The target is the UPF0213 protein DP2720 of Desulfotalea psychrophila: MNCIQRPETDRPAWFVYIVQCADGTLYTGITTNIARRITEHNSSAKGARYTRSRRPVMLVYRETCRDRSEASKREYAIKQLSPTRKRTLVKASEKGFSAIYFPSYSIKGQ

The starting binder is a nanobody, numbered sequentially rather than by an antibody scheme: EVQLVESGGGLVQPGRSLTLSCAASGFTLEDYSTGWYRQAPGKQRELVAAIFGRHKMYADSVKGRFTISRDNAKNSIYLQMNSLRPEDTALYYCARASDSDSGSGYAYWGQGTQVTVSS

Here is the predicted structure of the unmutated complex.
Amino acid sequence: MNCIQRPETDRPAWFVYIVQCADGTLYTGITTNIARRITEHNSSAKGARYTRSRRPVMLVYRETCRDRSEASKREYAIKQLSPTRKRTLVKASEKGFSAIYFPSYSIKGQ
Amino acid sequence: EVQLVESGGGLVQPGRSLTLSCAASGFTLEDYSTGWYRQAPGKQRELVAAIFGRHKMYADSVKGRFTISRDNAKNSIYLQMNSLRPEDTALYYCARASDSDSGSGYAYWGQGTQVTVSS
Repeated sequence: MNCIQRPETDRPAWFVYIVQCADGTLYTGITTNIARRITEHNSSAKGARYTRSRRPVMLVYRETCRDRSEASKREYAIKQLSPTRKRTLVKASEKGFSAIYFPSYSIKGQ
Repeated sequence: EVQLVESGGGLVQPGRSLTLSCAASGFTLEDYSTGWYRQAPGKQRELVAAIFGRHKMYADSVKGRFTISRDNAKNSIYLQMNSLRPEDTALYYCARASDSDSGSGYAYWGQGTQVTVSS
């Protein structure tokens, strides 16, 4: 499932994101508001159990999805990646070649 | 072979500055999360600062005083430590994130460089 920029709508955008934790591990989630969610991870009981014990965390990846369903599917796909593959995804997004991963993030040329 | 070599530690008076360096070999530093950790006697190792790509994070205790940076041409990261306090006394380690699906998030560590802040 690929997240593609959609035409303007009344519904809020959903995002899939990755944070890096203080112990160097990566955590993947979805939200409608990245800034609020990162604050929750770093300072609120509403943050995830995983990240609460590994604060601080920093945002290293984000991707816009049409709706919650697409974000959830994308989240699941990202969670299946090895840590090395997730870091490759993050690094590629920083270079501005996110289109290379939609829908064609291919490991074997499939 | 992945290697990380810290340098720049020493004895300094409170309020002074130091710059720590970490030279990396066996990998391209820009491709990995790397950072500085410290361990004081009797305490657990803690994050000081980390860098991955253009993203940086700092422990709350050092924000505004310490700055992490990376020089890709020298394959090195640095920690500029200003306004040093006795509480900053620790062995400072450079670290790199793991490639593995298992284990901790950081798998490669240097030997450390001692920073002692005392009057």

The site spans target strand residues Q20 and M58 to V60, loops around A22 and P56, and a helical stretch from P83 to E94. The binder's CDR2 lies across strand and helix, with CDR1, CDR3 and two framework residues completing the interface. All structures and outcomes are computed rather than measured, the effect of each replacement being inferred from how a predictive model rates the interface.

## Round 1

The replacements are G to L at position 53 and H to F at position 55, both in CDR2. G53 grazes target E94, while H55 rests on target M58 and V60 and hydrogen-bonds to E94 and the L59 backbone. The resulting binder is predicted to engage the target far more tightly and becomes the reference, the design on which further edits are made. L53 covers target V90, K91 and E94, and F55 keeps the packing without the hydrogen bonds. Added nonpolar burial probably explains the gain.

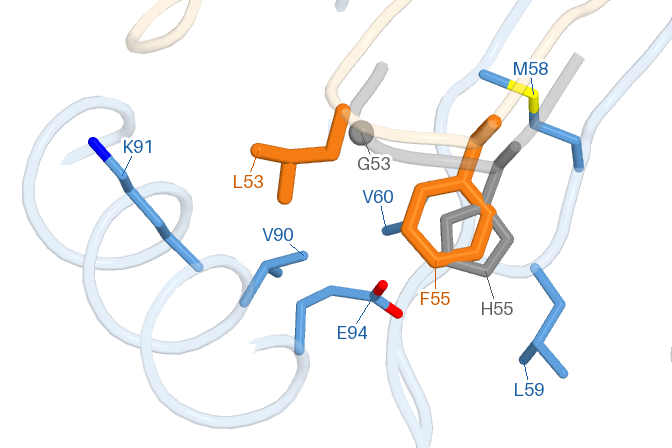
Binder H to F at 55 and G to L at 53 (old gray, new orange), with target M58, V60, V90, K91 and E94 in blue. These views use one predicted model apiece and draw its polar contacts as dashes; some don't hold up in repeat predictions, and the text doesn't count them.

## Round 2

This round combines T to M at position 34, K to T at 56 and A to I at 97. T34 has no stable contact; K56 and A97 skim target M58 and R87, respectively. Predicted binding strength persists, and the reference stays. I97 packs against target G24 and R87, but losses elsewhere may offset this.

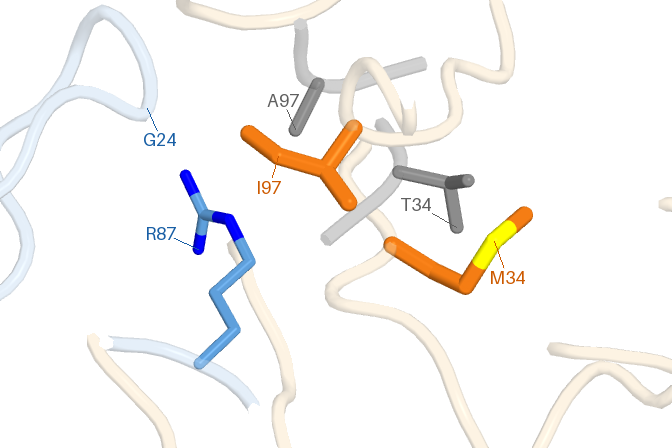
Binder A to I at 97 and T to M at 34, with target G24 and R87.

## Round 3

The edits are R to K at position 54, F to Y at 55 and D to E at 101. R54 forms a salt bridge with target E94, F55 touches target M58, V60 and E94, and D101 meets target P83. Together they shift modelled binding very unfavorably. K54 lacks the salt bridge, Y55 hydrogen-bonds to the target's V60 backbone, and E101 moves to target S82. A poorer hold on E94 may contribute.

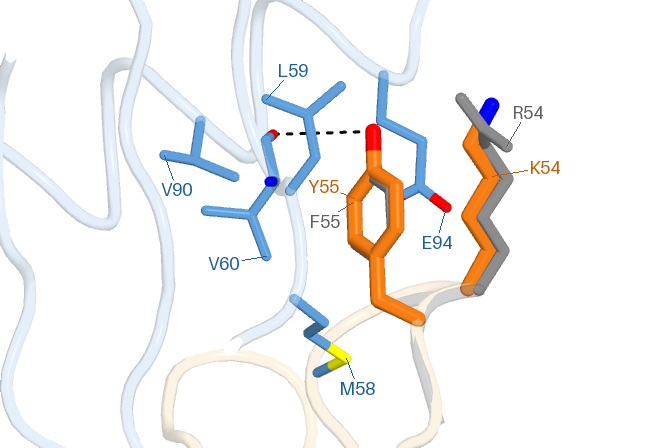
Binder F to Y at 55 and R to K at 54, with target M58, V60 and E94.

## Round 4

The single replacement is F to W at position 52, whose ring lies against target R87 and V90. This binder is expected to engage about as tightly as the reference, which is retained. The larger ring also reaches target V60, a gain perhaps cancelled by lost CDR3 hydrogen bonds to target T84 and D23.

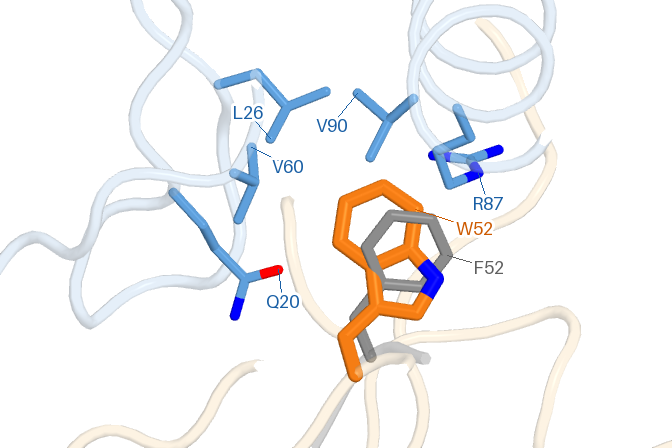
Binder F to W at 52, with target V60, R87 and V90.

## Round 5

Here E to S at position 30 accompanies T to S at 34 and A to G at 97. Only E30 has a firm contact, a salt bridge to target K95. Computed binding strength shrinks. S30 merely brushes target K91, so the missing charge pair is a plausible cause.

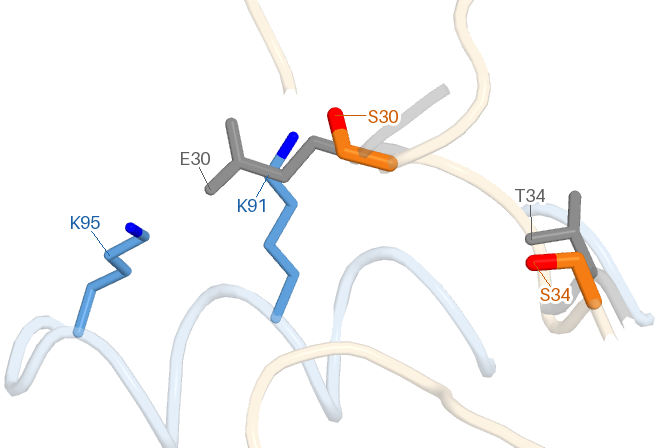
Binder E to S at 30 and T to S at 34, with target K91 and K95.

## Round 6

The variant carries F to N at position 52, S to Y at 98 and D to L at 99. F52 sits on target R87 and V90, while the S98 backbone and D99 hydrogen-bond to target R87 and T84, respectively. The predicted shift in binding is strongly unfavorable. No reliable pose emerges, so blaming lost ring packing or polar contacts is conjecture.

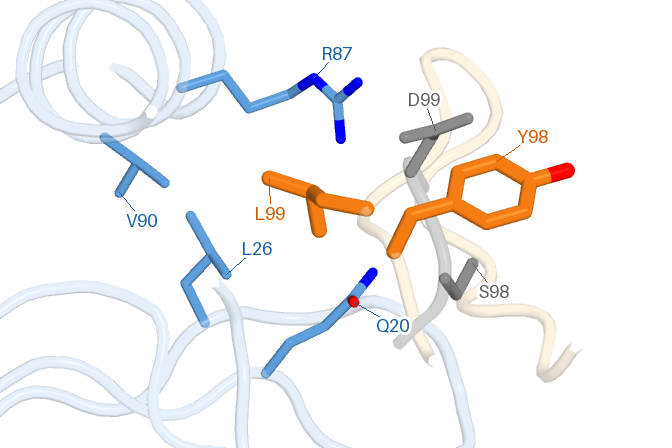
Binder D to L at 99 and S to Y at 98, the old binder overlaid on the new pose, with target Q20, L26, R87 and V90.

## Round 7

The replacements are L to F at position 53, M to F at 57 and Y to Q at 106. L53 contacts the target helix, M57 lies among target Q20, C21 and P56 to M58, and Y106 covers target D23 and G24. The binder is predicted to engage far less tightly. Its placement is uncertain, though rigid rings may fit poorly where aliphatic chains sat.

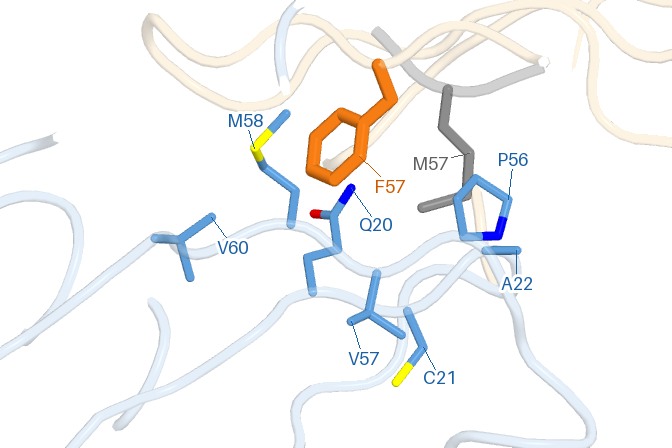
Binder M to F at 57, with target Q20, C21, P56, V57 and M58.

## Round 8

This round joins D to W at position 31, A to S at 50 and Y to H at 106. D31 pairs with target K91, A50 grazes target Q20, and Y106 rests on target D23 and G24. Modelled binding strength holds, and the reference is unchanged. W31 packs against K91 and H106 hydrogen-bonds to the D23 backbone, apparently compensating for the contacts surrendered.

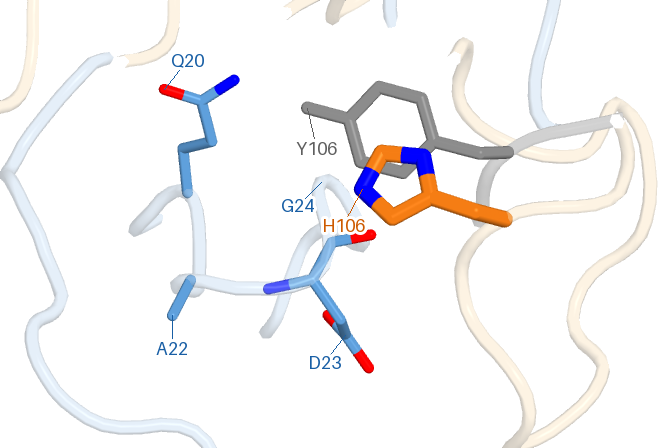
Binder Y to H at 106, with target D23 and G24.

## Round 9

The edits are F to Y at position 55, beside target M58, V60 and E94, and G to R at 105, which shares a backbone hydrogen bond with target D23. Placed in the reference, they shift predicted binding sharply for the worse. Without a trustworthy pose, an awkward hydroxyl and lost glycine flexibility remain only possibilities.

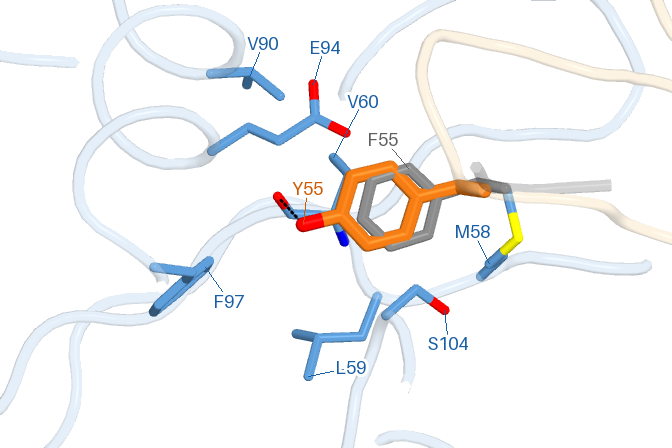
Binder F to Y at 55, with target M58, V60 and E94.

## Round 10

Here F to L at position 52 comes with A to T at 97. F52 contacts target R87 and V90, and A97 just reaches R87. This binder is expected to engage less tightly than the reference. T97 meets target G24, but L52 only skims the target, suggesting that leucine fills the space less well than a ring.

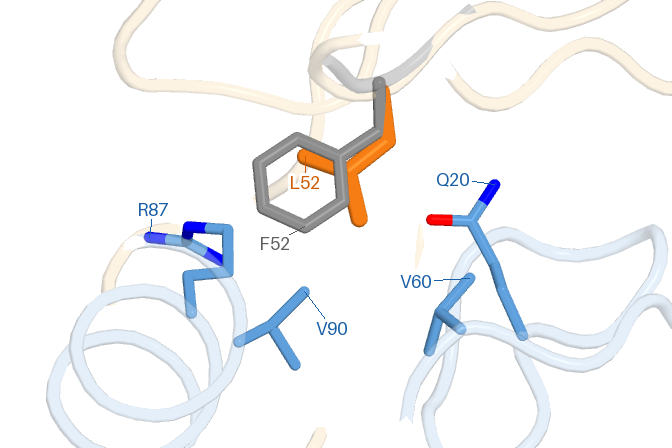
Binder F to L at 52, with target Q20, V60, R87 and V90.

## Round 11

The variant has F to Y at position 52, D to W at 101 and Y to R at 106. On the target, the old residues touch R87 and V90, P83, and D23 and G24, respectively. Computed binding strength shrinks greatly. The complex is too uncertain for contacts to explain why.

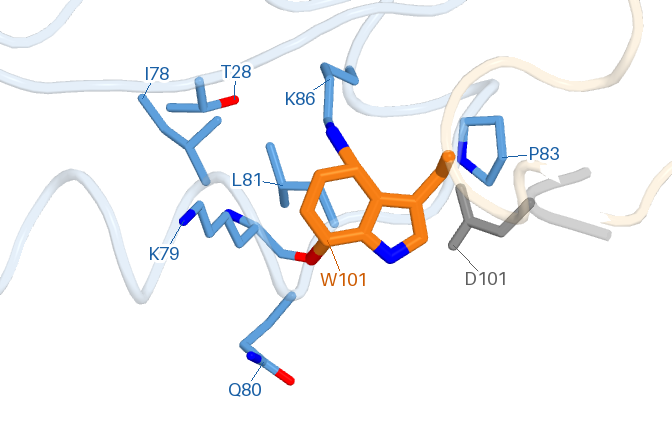
Binder D to W at 101, with target L81, P83 and K86.

## Round 12

The replacements are S to N at position 33, which hydrogen-bonds to target Q20, and F to Y at 55, against target M58, V60 and E94. They move modelled binding very unfavorably, leaving no dependable pose. All three Y55 variants fare badly, which casts suspicion on the hydroxyl, although it is never tested alone.

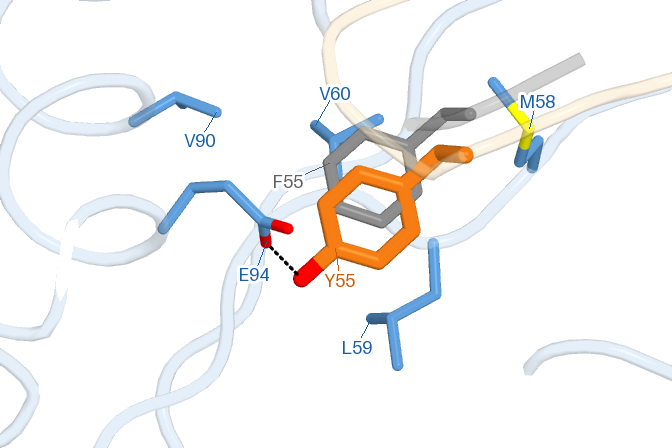
Binder F to Y at 55, with target M58, L59, V60 and E94.

## Round 13

This round combines T to M at position 34, F to W at 52 and K to T at 56. Only F52, on target R87 and V90, makes substantial contact. The binder is predicted to engage slightly more tightly and becomes the reference. W52 adds target V60, and binder Y106 gains a hydrogen bond to target Q20. Since W52 alone is neutral and M34 and T56 add no contacts, the benefit seems to belong to the combination.

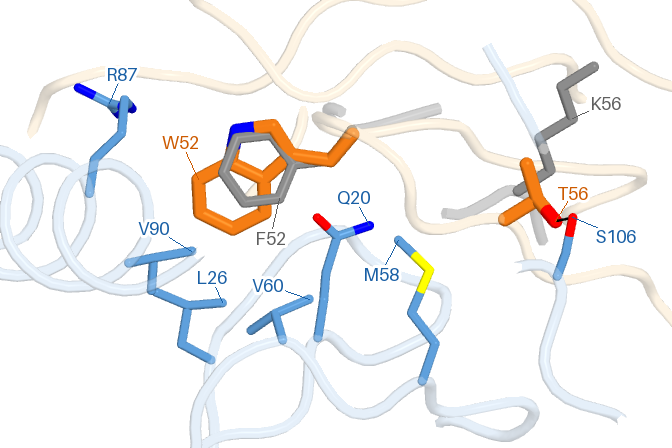
Binder F to W at 52 and K to T at 56, with target Q20, M58, V60, R87 and V90.

## Round 14

The sole edit is F to H at position 55, where the ring now touches target M58, V60, E94 and F97. Predicted binding strength grows slightly, and this variant becomes the reference. H55 still contacts V60 and recovers its hydrogen bonds to target E94 and the L59 backbone, which probably outweigh the lost packing. This points to L53 as the likelier source of the first round's gain.

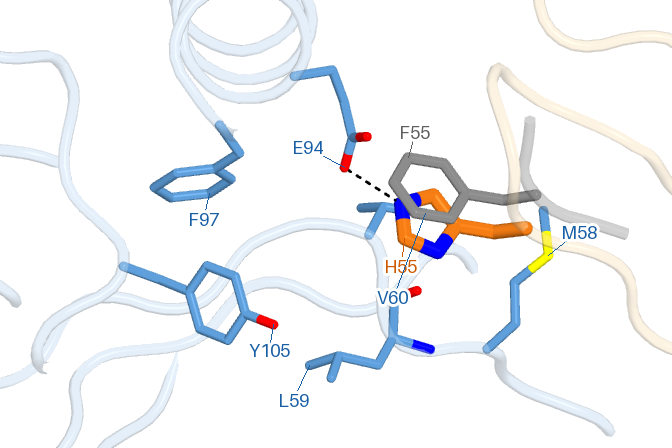
Binder F to H at 55, with target L59, V60 and E94.

## Round 15

The replacements are W to F at position 52 and H to F at 55. W52 spans target V60, R87 and V90, and H55 hydrogen-bonds to target L59 and E94. In the reference, the pair shifts computed binding very unfavorably. F52 leaves V60, and F55 packs without hydrogen bonding. Binder D101 also loses its bonds to target T84. These losses may compound, although the drop exceeds what earlier rounds would suggest.

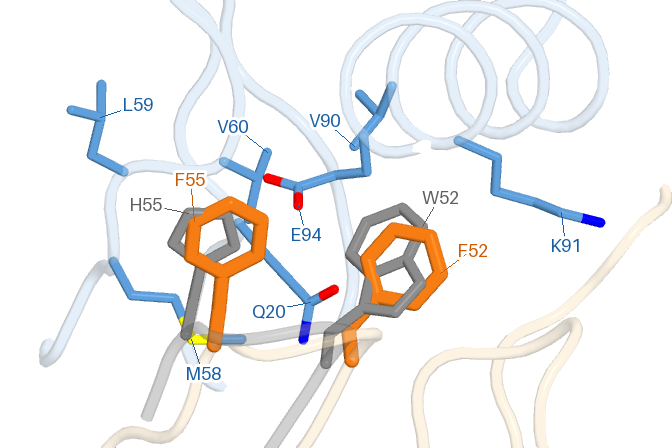
Binder W to F at 52 and H to F at 55, with target L59, V60, V90 and E94.

## The resulting design

The best design comes from round 14, carries M34, W52, L53 and T56, and is predicted to bind far better than the start: EVQLVESGGGLVQPGRSLTLSCAASGFTLEDYSMGWYRQAPGKQRELVAAIWLRHTMYADSVKGRFTISRDNAKNSIYLQMNSLRPEDTALYYCARASDSDSGSGYAYWGQGTQVTVSS

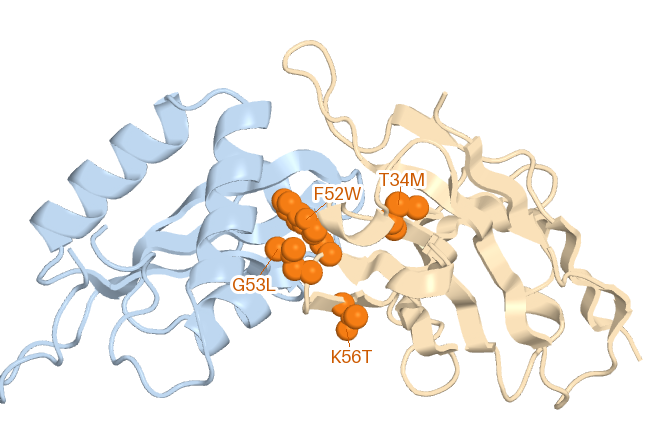
The whole final complex, target pale blue and binder pale orange, with side chains that differ from the start as orange spheres.

The predictions favor an interface centred on CDR2. They prefer tryptophan or, depending on context, phenylalanine at binder position 52 and leucine at 53, both against target V90, with flexible M57 over target P56 to M58. Polar partners border this patch: R54 and H55 for target E94, S33 for target Q20, and D101 for target S82 and T84. Framework Y37 and L47 meet target A22, and a ring at binder position 106 covers target D23.

The predictions disfavor variants with tyrosine at 55, with leucine, asparagine or tyrosine at 52, or without a ring at 106. Each of these replacements comes with others, so the cautions are provisional. Overall, the modelled target rewards close nonpolar packing that preserves the surrounding hydrogen bonds.